Target, a cytoplasmic protein from Alphaproteobacteria (possibly one domain of it): MNNDDDARAFLIARELIAEHGDDVAAFLQTRIDALMASGDIEQLSAWHVIRNAVALTLESDTTLH

Starting design, an 80-residue minibinder: EEEEEEEEEEERALAKLSILTNITEIFKYIIRFIDAIIEILEEDLGDKEGAEKMKKIKRIVMRMMDEVLDEALAYLLAQN

A model of the two together, with the target as the first chain:
Amino acid sequence: MNNDDDARAFLIARELIAEHGDDVAAFLQTRIDALMASGDIEQLSAWHVIRNAVALTLESDTTLH
Amino acid sequence: EEEEEEEEEEERALAKLSILTNITEIFKYIIRFIDAIIEILEEDLGDKEGAEKMKKIKRIVMRMMDEVLDEALAYLLAQN
């Protein structure tokens, strides 16, 4: 499967978390909502993977502490 | 120690993401197939009414993708 692509998604996720801080979830949802409305499946699928990587990264961070 | 725990947690997170990515890929190919049908109906057959029906189906499938991914993510997050 595409473990390298998933690893890249986690790298992007960390960059987005660093850039947006507490606003990252709202940023991602706004972008996904716009892509849902436009019907752009290529971008929508990519941003869903990134959003899921962000959610998993944030849950892992809180679980470790 | 701390490095081992970080690697194990990273492996678990990667495995969870892989499940979500697989779901996303299935929907992406389904929706690409719907887009191809829409193009054939509009451009090759001139069936605009059929194309509009397929566009409605595409929106339903995109909604299903969003809902399935949200539920799968919530389930995986609850698993730790």
């Amino acid at each position: 499967m595409n473990n390298d692509d998933d690893a890249r998604a986690f790298l992007i996720a960390r960059e987005l978390i660093a850039e947006h801080g507490d606003d990252v979830a709202a940023f991602l949802q706004t972008r996904i909502d716009a892509l849902m409305a436009s019907g752009d499946i290529e971008q929508l699928s990519a941003w869903h993977v990134i959003r899921n990587a962000v959610a998993l990264t944030l849950e892992s961070d809180t679980t470790l502490h | 120690e701390e490095e081992e725990e970080e690697e194990e947690e990273e492996e678990r997170a990667l495995a969870k993401l892989s499940i979500l990515t697989n779901i996303t890929e299935i929907f992406k190919y389904i929706i690409r197939f719907i887009d191809a049908i829409i193009e054939i109906l509009e451009e090759d057959l001139g069936d605009k009414e059929g194309a509009e029906k397929m566009k409605k189906i595409k929106r339903i499938v995109m909604r299903m993708m969003d809902e399935v991914l949200d539920e799968a993510l919530a389930y995986l997050l609850a698993q730790n």

The site was a mostly helical surface. Binder helix 1 ran from target Phe10 and Leu56, past target Asp6 and Val49, to target Ile41 and Glu42. Helix 2 ran back from target Met36 and Gly39, across target His48 and Arg51, to target Glu59. Below, residues belong to the binder unless marked as the target's.

All structures and binding outcomes were computed from models of the complex, and none was measured.

## Step 1: positions 20 and 77

Once p.Leu20Ile + p.Leu77Gln was introduced, the binder was predicted to bind about as before. Ile20 lay against target Asn52, as leucine had. Gln77, near the end of helix 2, kept target Glu59 but gave up target Leu56, while Lys28 gained a salt bridge to target Glu42. The lost hydrophobic contact seemed either dispensable or compensated. The starting design remained the current lead.

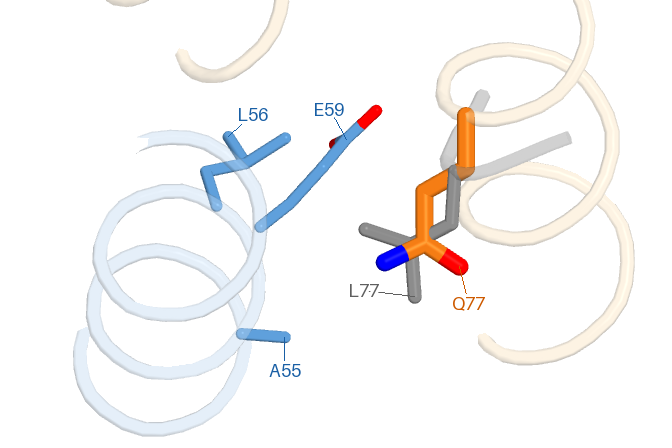
The p.Leu77Gln change, with the old side chain gray, the new one orange, and target Ala55, Leu56 and Glu59 blue. The close-ups each come from a single predicted structure, whose polar contacts are dashed; the discussion ignores those that don't recur across predictions.

## Step 2: positions 13 and 62

In the models, p.Ala13Met + p.Met62Tyr seemed to bind far less strongly than the current lead. Ala13 had touched target Phe10, and methionine also reached target Leu56, Thr57 and Ser60. Tyr62 added target Leu44 and hydrogen-bonded to the backbone of target Gly39, but Lys58 lost its own bond there and Met65 left target Ile41. The larger side chains may have gained contacts at the expense of the surrounding fit.

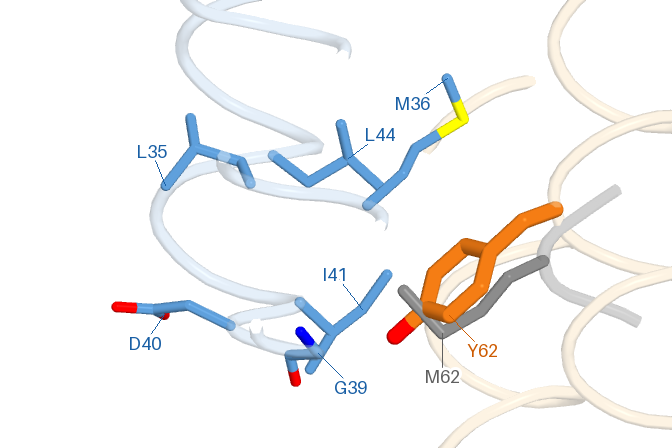
The p.Met62Tyr change beside target Met36, Gly39, Ile41 and Leu44.

## Step 3: positions 17 and 69

Where p.Leu17Val + p.Leu69His was made, predicted affinity fell sharply. The binder could not be placed reliably, so its new contacts were unknown. Leu17 had nestled among target Asp6, Phe10, Val49, Asn52, Ala53 and Leu56, and Leu69 had rested on target His48. Shorter valine may have underfilled that largely hydrophobic patch, and polar histidine may have replaced leucine poorly.

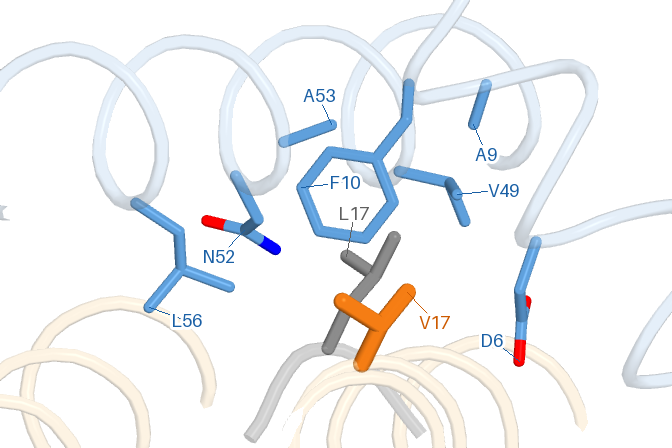
The p.Leu17Val change among target Phe10, Val49, Ala53 and Leu56.

## Step 4: positions 31, 58, 62 and 77

With p.Ile31Val + p.Lys58His + p.Met62Ala + p.Leu77Tyr in place, the modelled binder fell far short of the current lead. Val31 still met target Ile41, and Tyr77 added a hydrogen bond to the backbone of target Ala55. However, His58 touched target Gly39 without lysine's hydrogen bond, and Ala62 kept only target Met36. A looser hold around that target glycine was one plausible cause.

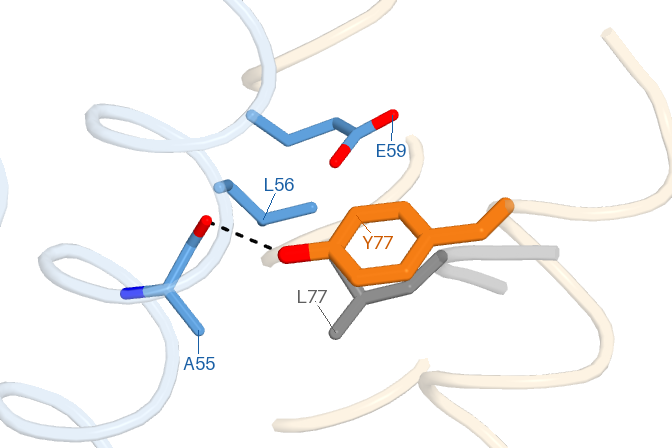
The p.Leu77Tyr change near target Ala55, Leu56 and Glu59.

## Step 5: positions 20, 66, 73 and 77

Carrying p.Leu20Tyr + p.Asp66Ser + p.Leu73Met + p.Leu77Arg, the design was expected to be a much weaker binder than the current lead. Tyr20 stayed on target Asn52, and Ser66 gained a hydrogen bond to target His48. Met73 shifted from target Ala55 to target Asn52, while Arg77 lost target Leu56 and only grazed target Glu59. Replacing both leucines may have loosened the end of helix 2.

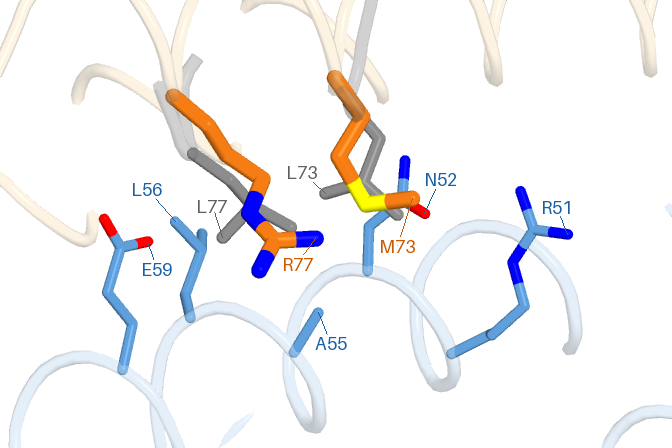
The p.Leu73Met + p.Leu77Arg changes facing target Asn52, Ala55, Leu56 and Glu59.

## Step 6: positions 16, 24, 28 and 62

Once p.Lys16Leu + p.Thr24Met + p.Lys28Pro + p.Met62Phe was introduced, predicted binding became much looser. Leu16 and Pro28 kept their predecessors' partners, and Met24 added target His48. Phe62 traded target Met36 for target Ile41 and Leu44, and Lys58 lost its bond to target Gly39. Proline may have strained helix 1, and a rigid ring may have suited position 62 less than flexible methionine.

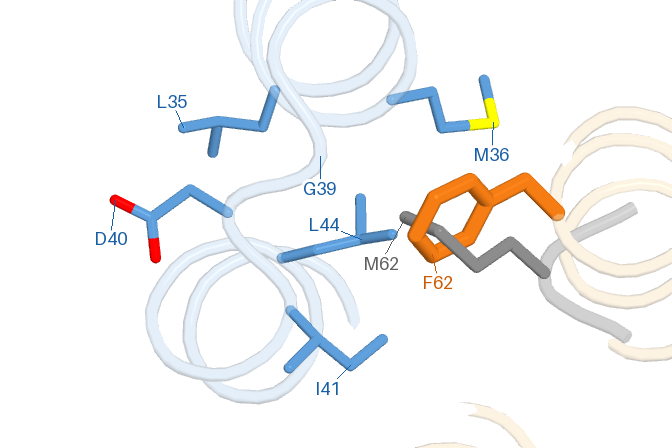
The p.Met62Phe change beside target Met36, Gly39, Ile41 and Leu44.

## Step 7: positions 10, 13, 17 and 28

The p.Glu10Tyr + p.Ala13Val + p.Leu17Ile + p.Lys28Gln variant was computed to bind far less strongly than the current lead. Tyr10 joined Val13 on target Phe10, and Gln28 left target Ile41 but hydrogen-bonded to target Glu42. Ile17 no longer reached target Val49, Asn52 or Leu56. Isoleucine, like valine, branches close to the backbone, which suggested that shape mattered here as well as hydrophobicity.

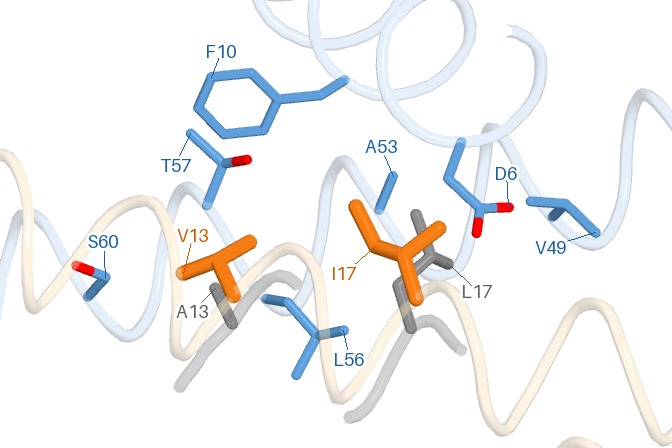
The p.Leu17Ile + p.Ala13Val changes with target Asp6, Phe10, Val49, Ala53 and Leu56.

## Step 8: positions 17 and 32

Where p.Leu17Lys + p.Arg32His was made, computed affinity dropped steeply. No dependable bound arrangement emerged. Lysine would have brought a charge into the hydrophobic patch around Leu17, and shorter, mostly neutral histidine was unlikely to keep the salt bridge from Arg32 to target Glu42.

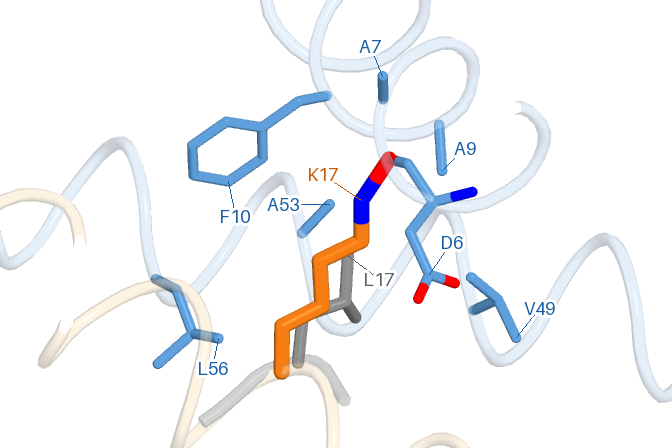
The p.Leu17Lys change among target Asp6, Phe10, Val49 and Leu56.

## Step 9: positions 13, 18, 63 and 70

With p.Ala13His + p.Ser18Pro + p.Arg63Asn + p.Asp70Glu in place, the binder was predicted to trail the current lead by a wide margin. His13 lost alanine's contact with target Phe10. Glu70 kept aspartate's charge but not its salt bridge to target Arg51. Positions 18 and 63 stayed at the fringe of the interface, although Pro18 could have distorted the helix beside Leu17.

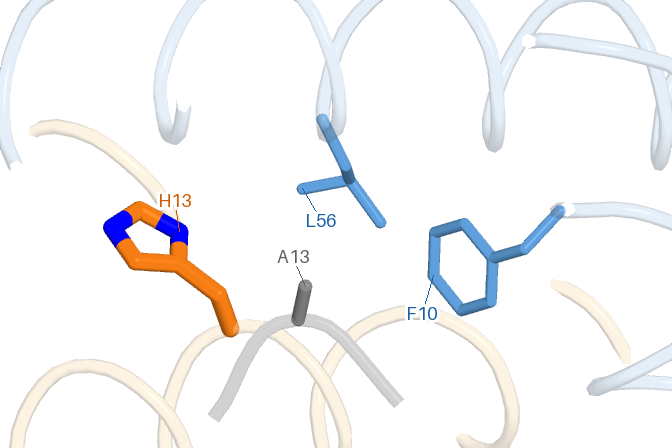
The p.Ala13His change near target Phe10 and Leu56.

## Step 10: positions 37 and 63

Carrying p.Ile37Lys + p.Arg63Val, the design was predicted to be a stronger binder than the current lead. Neither residue at position 37 held a steady target contact, and Val63, like arginine, only brushed target Met36, so their own contacts did not explain the gain. The effect may have been indirect: Thr24 now reached target Val49, and Arg59 hydrogen-bonded to the backbone of target Met36. Both changes were carried forward in the new lead.

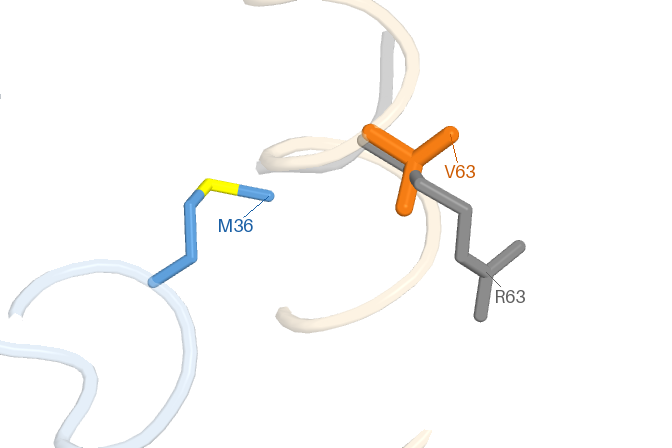
The p.Arg63Val change beside target Met36.

## Step 11: positions 1, 9, 14 and 66

Once p.Glu1Pro + p.Glu9Ala + p.Leu14Phe + p.Asp66Thr was introduced, the binder was modelled as binding more tightly. Phe14 kept leucine's contacts with target Asp6 and Phe10 and added target Ala7, while the other changed residues made little or no contact. Hydrogen bonds also appeared from Asn22 to target Asn2 and from Asn80 to target Glu59. A broad ring beside target Phe10 was a plausible contributor, though it was not tested alone. All four changes entered the current lead.

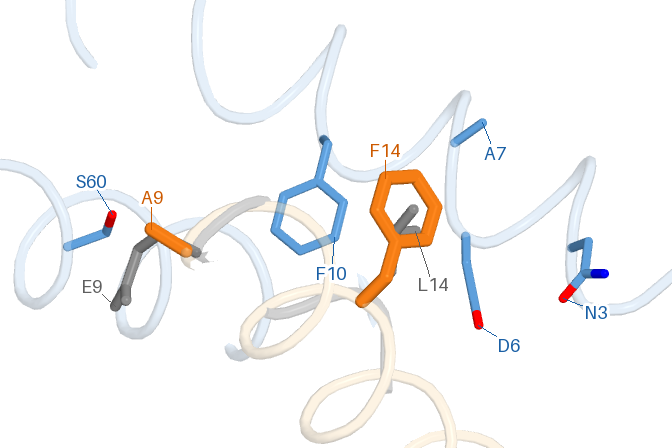
The p.Leu14Phe + p.Glu9Ala changes with target Asp6, Ala7, Phe10 and Ser60.

## Step 12: positions 14, 31, 59 and 69

In the models, p.Phe14Leu + p.Ile31Pro + p.Arg59Glu + p.Leu69Met seemed to bind far less strongly than the current lead. Leu14 gave up target Ala7. Glu59, unable to donate hydrogen bonds as arginine had, lost the backbone of target Met36 and Ala37, and Lys58 left target Gly39. Met69 still met target His48, and Pro31 still met target Ile41, although proline may have disturbed its helix.

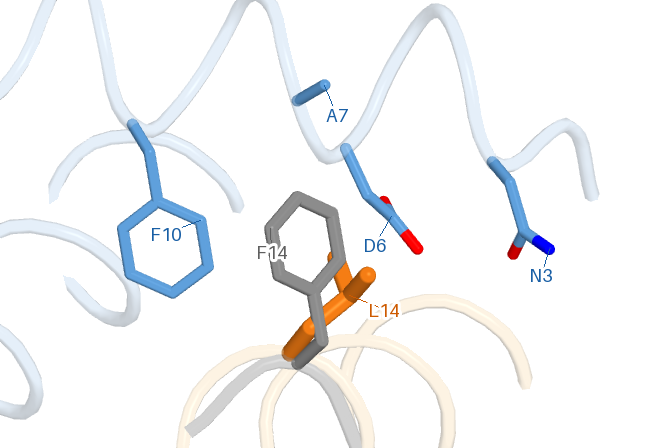
The p.Phe14Leu change beside target Asn3, Asp6, Ala7 and Phe10.

## Step 13: positions 9 and 62

Where p.Ala9Thr + p.Met62Ser was made, predicted affinity fell a long way. Thr9, like alanine, only skimmed target Ser60. Small, polar Ser62 lost methionine's packing against target Met36 and Gly39, and the backbone bonds made by Arg59 vanished too. This suggested that nonpolar bulk at position 62 helped seat the neighbouring hydrogen bonds. A new bond from Thr66 to target His48 did not make up the difference.

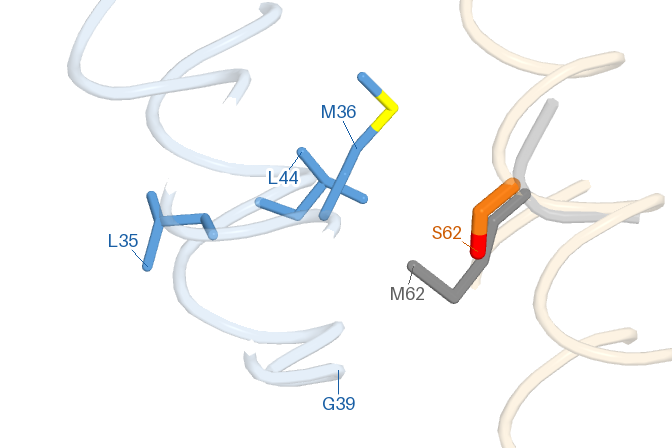
The p.Met62Ser change near target Leu35, Met36, Gly39 and Leu44.

## Step 14: positions 18 and 73

With p.Ser18Phe + p.Leu73Glu in place, the modelled binder underperformed the current lead. Phe18 remained marginal to the interface despite its size. Leu73 had lain across target Arg51, Ala55 and Leu56; glutamate kept only the alanine and hydrogen-bonded to target Asn52. That polar bond probably did not repay the lost packing.

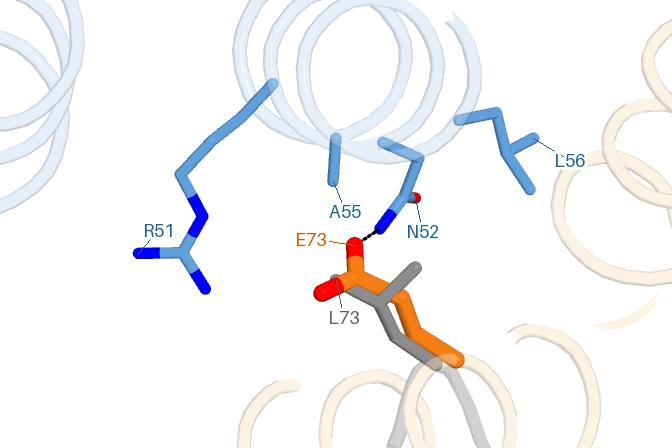
The p.Leu73Glu change facing target Arg51, Asn52, Ala55 and Leu56.

## Step 15: positions 9, 18, 25 and 59

Carrying p.Ala9Thr + p.Ser18His + p.Glu25Asp + p.Arg59Val, the design was expected to be a weaker binder than the current lead. The first three positions had little target contact before or after. Val59 lacked the reach and donor groups to bond to the backbone of target Met36 and Ala37, a likely cost. Thr21 and Asn22 also lost their bonds to target Asp6 and Asn2.

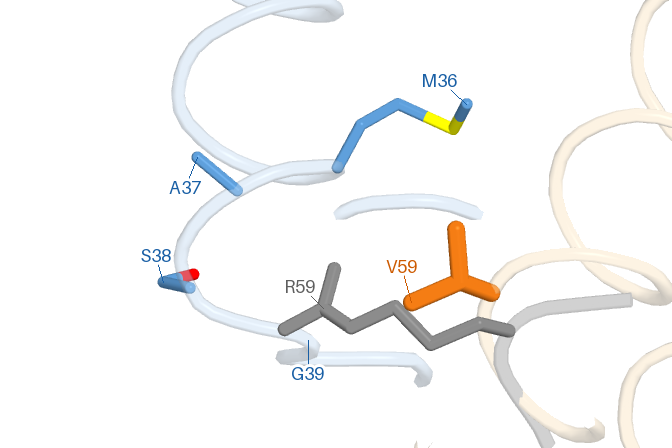
The p.Arg59Val change beside target Met36, Ala37, Ser38 and Gly39.

## Step 16: positions 16, 62, 66 and 80

Once p.Lys16Tyr + p.Met62Leu + p.Thr66Leu + p.Asn80His was introduced, predicted binding stayed about the same. Tyr16 remained on target Leu56. Leu62 kept target Met36 but not target Gly39, and Leu66 settled against target Met36 and His48, which threonine had only grazed. This packing may have offset the loss of position 80's bond to target Glu59 and the salt bridge from Asp70 to target Arg51. The changes were not kept.

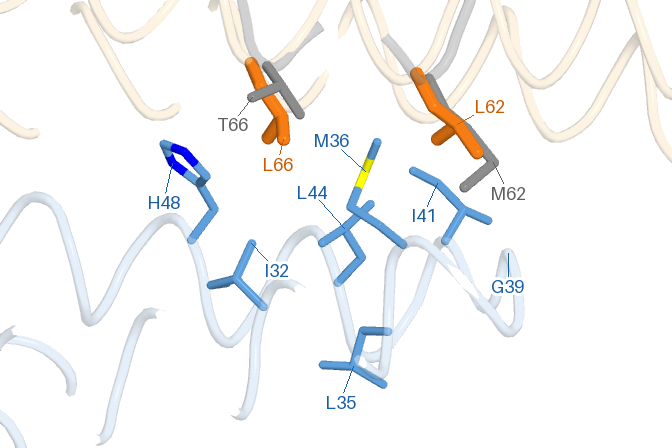
The p.Met62Leu + p.Thr66Leu changes with target Met36, Gly39, Leu44 and His48.

## The resulting design

The best predicted binder came from step 11 and carried p.Glu1Pro + p.Glu9Ala + p.Leu14Phe + p.Ile37Lys + p.Arg63Val + p.Asp66Thr.

Final sequence: PEEEEEEEAEERAFAKLSILTNITEIFKYIIRFIDAKIEILEEDLGDKEGAEKMKKIKRIVMVMMTEVLDEALAYLLAQN

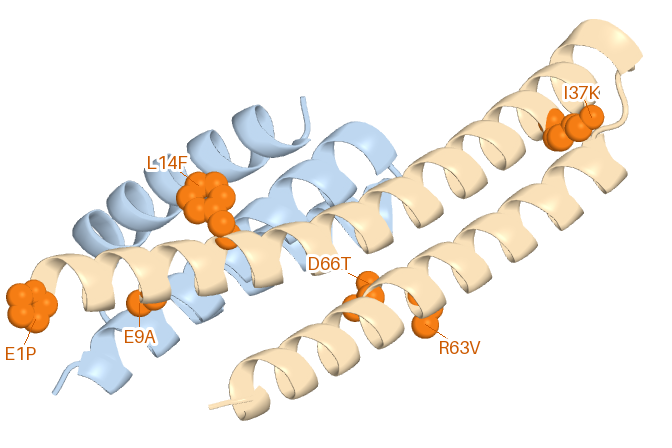
The final complex, with the target pale blue, the binder pale orange, and side chains that differ from the start as orange spheres.

## What this target wanted

Changes always came in groups, so preferences at single positions remained inferences. On helix 1, the predictions favored leucine at position 17, against target Phe10, Ala53 and Leu56, flanked by a small Ala13 and an aromatic Phe14. On helix 2, they favored a sizeable aliphatic residue, methionine or leucine, at position 62 against target Met36, and leucines at positions 69 and 73. They also favored the long hydrogen-bond donors Lys58 and Arg59 facing the backbone of target Met36, Ala37 and Gly39. Salt bridges from Arg32 to target Glu42 and from Asp70 to target Arg51 completed the best interface.

The predictions disfavored designs with proline inside helix 1, a β-branched or charged residue at position 17, an aromatic or very small residue at position 62, or a side chain at position 59 that could not donate hydrogen bonds. Extra hydrogen bonds generally did not rescue designs that had lost their main hydrophobic packing.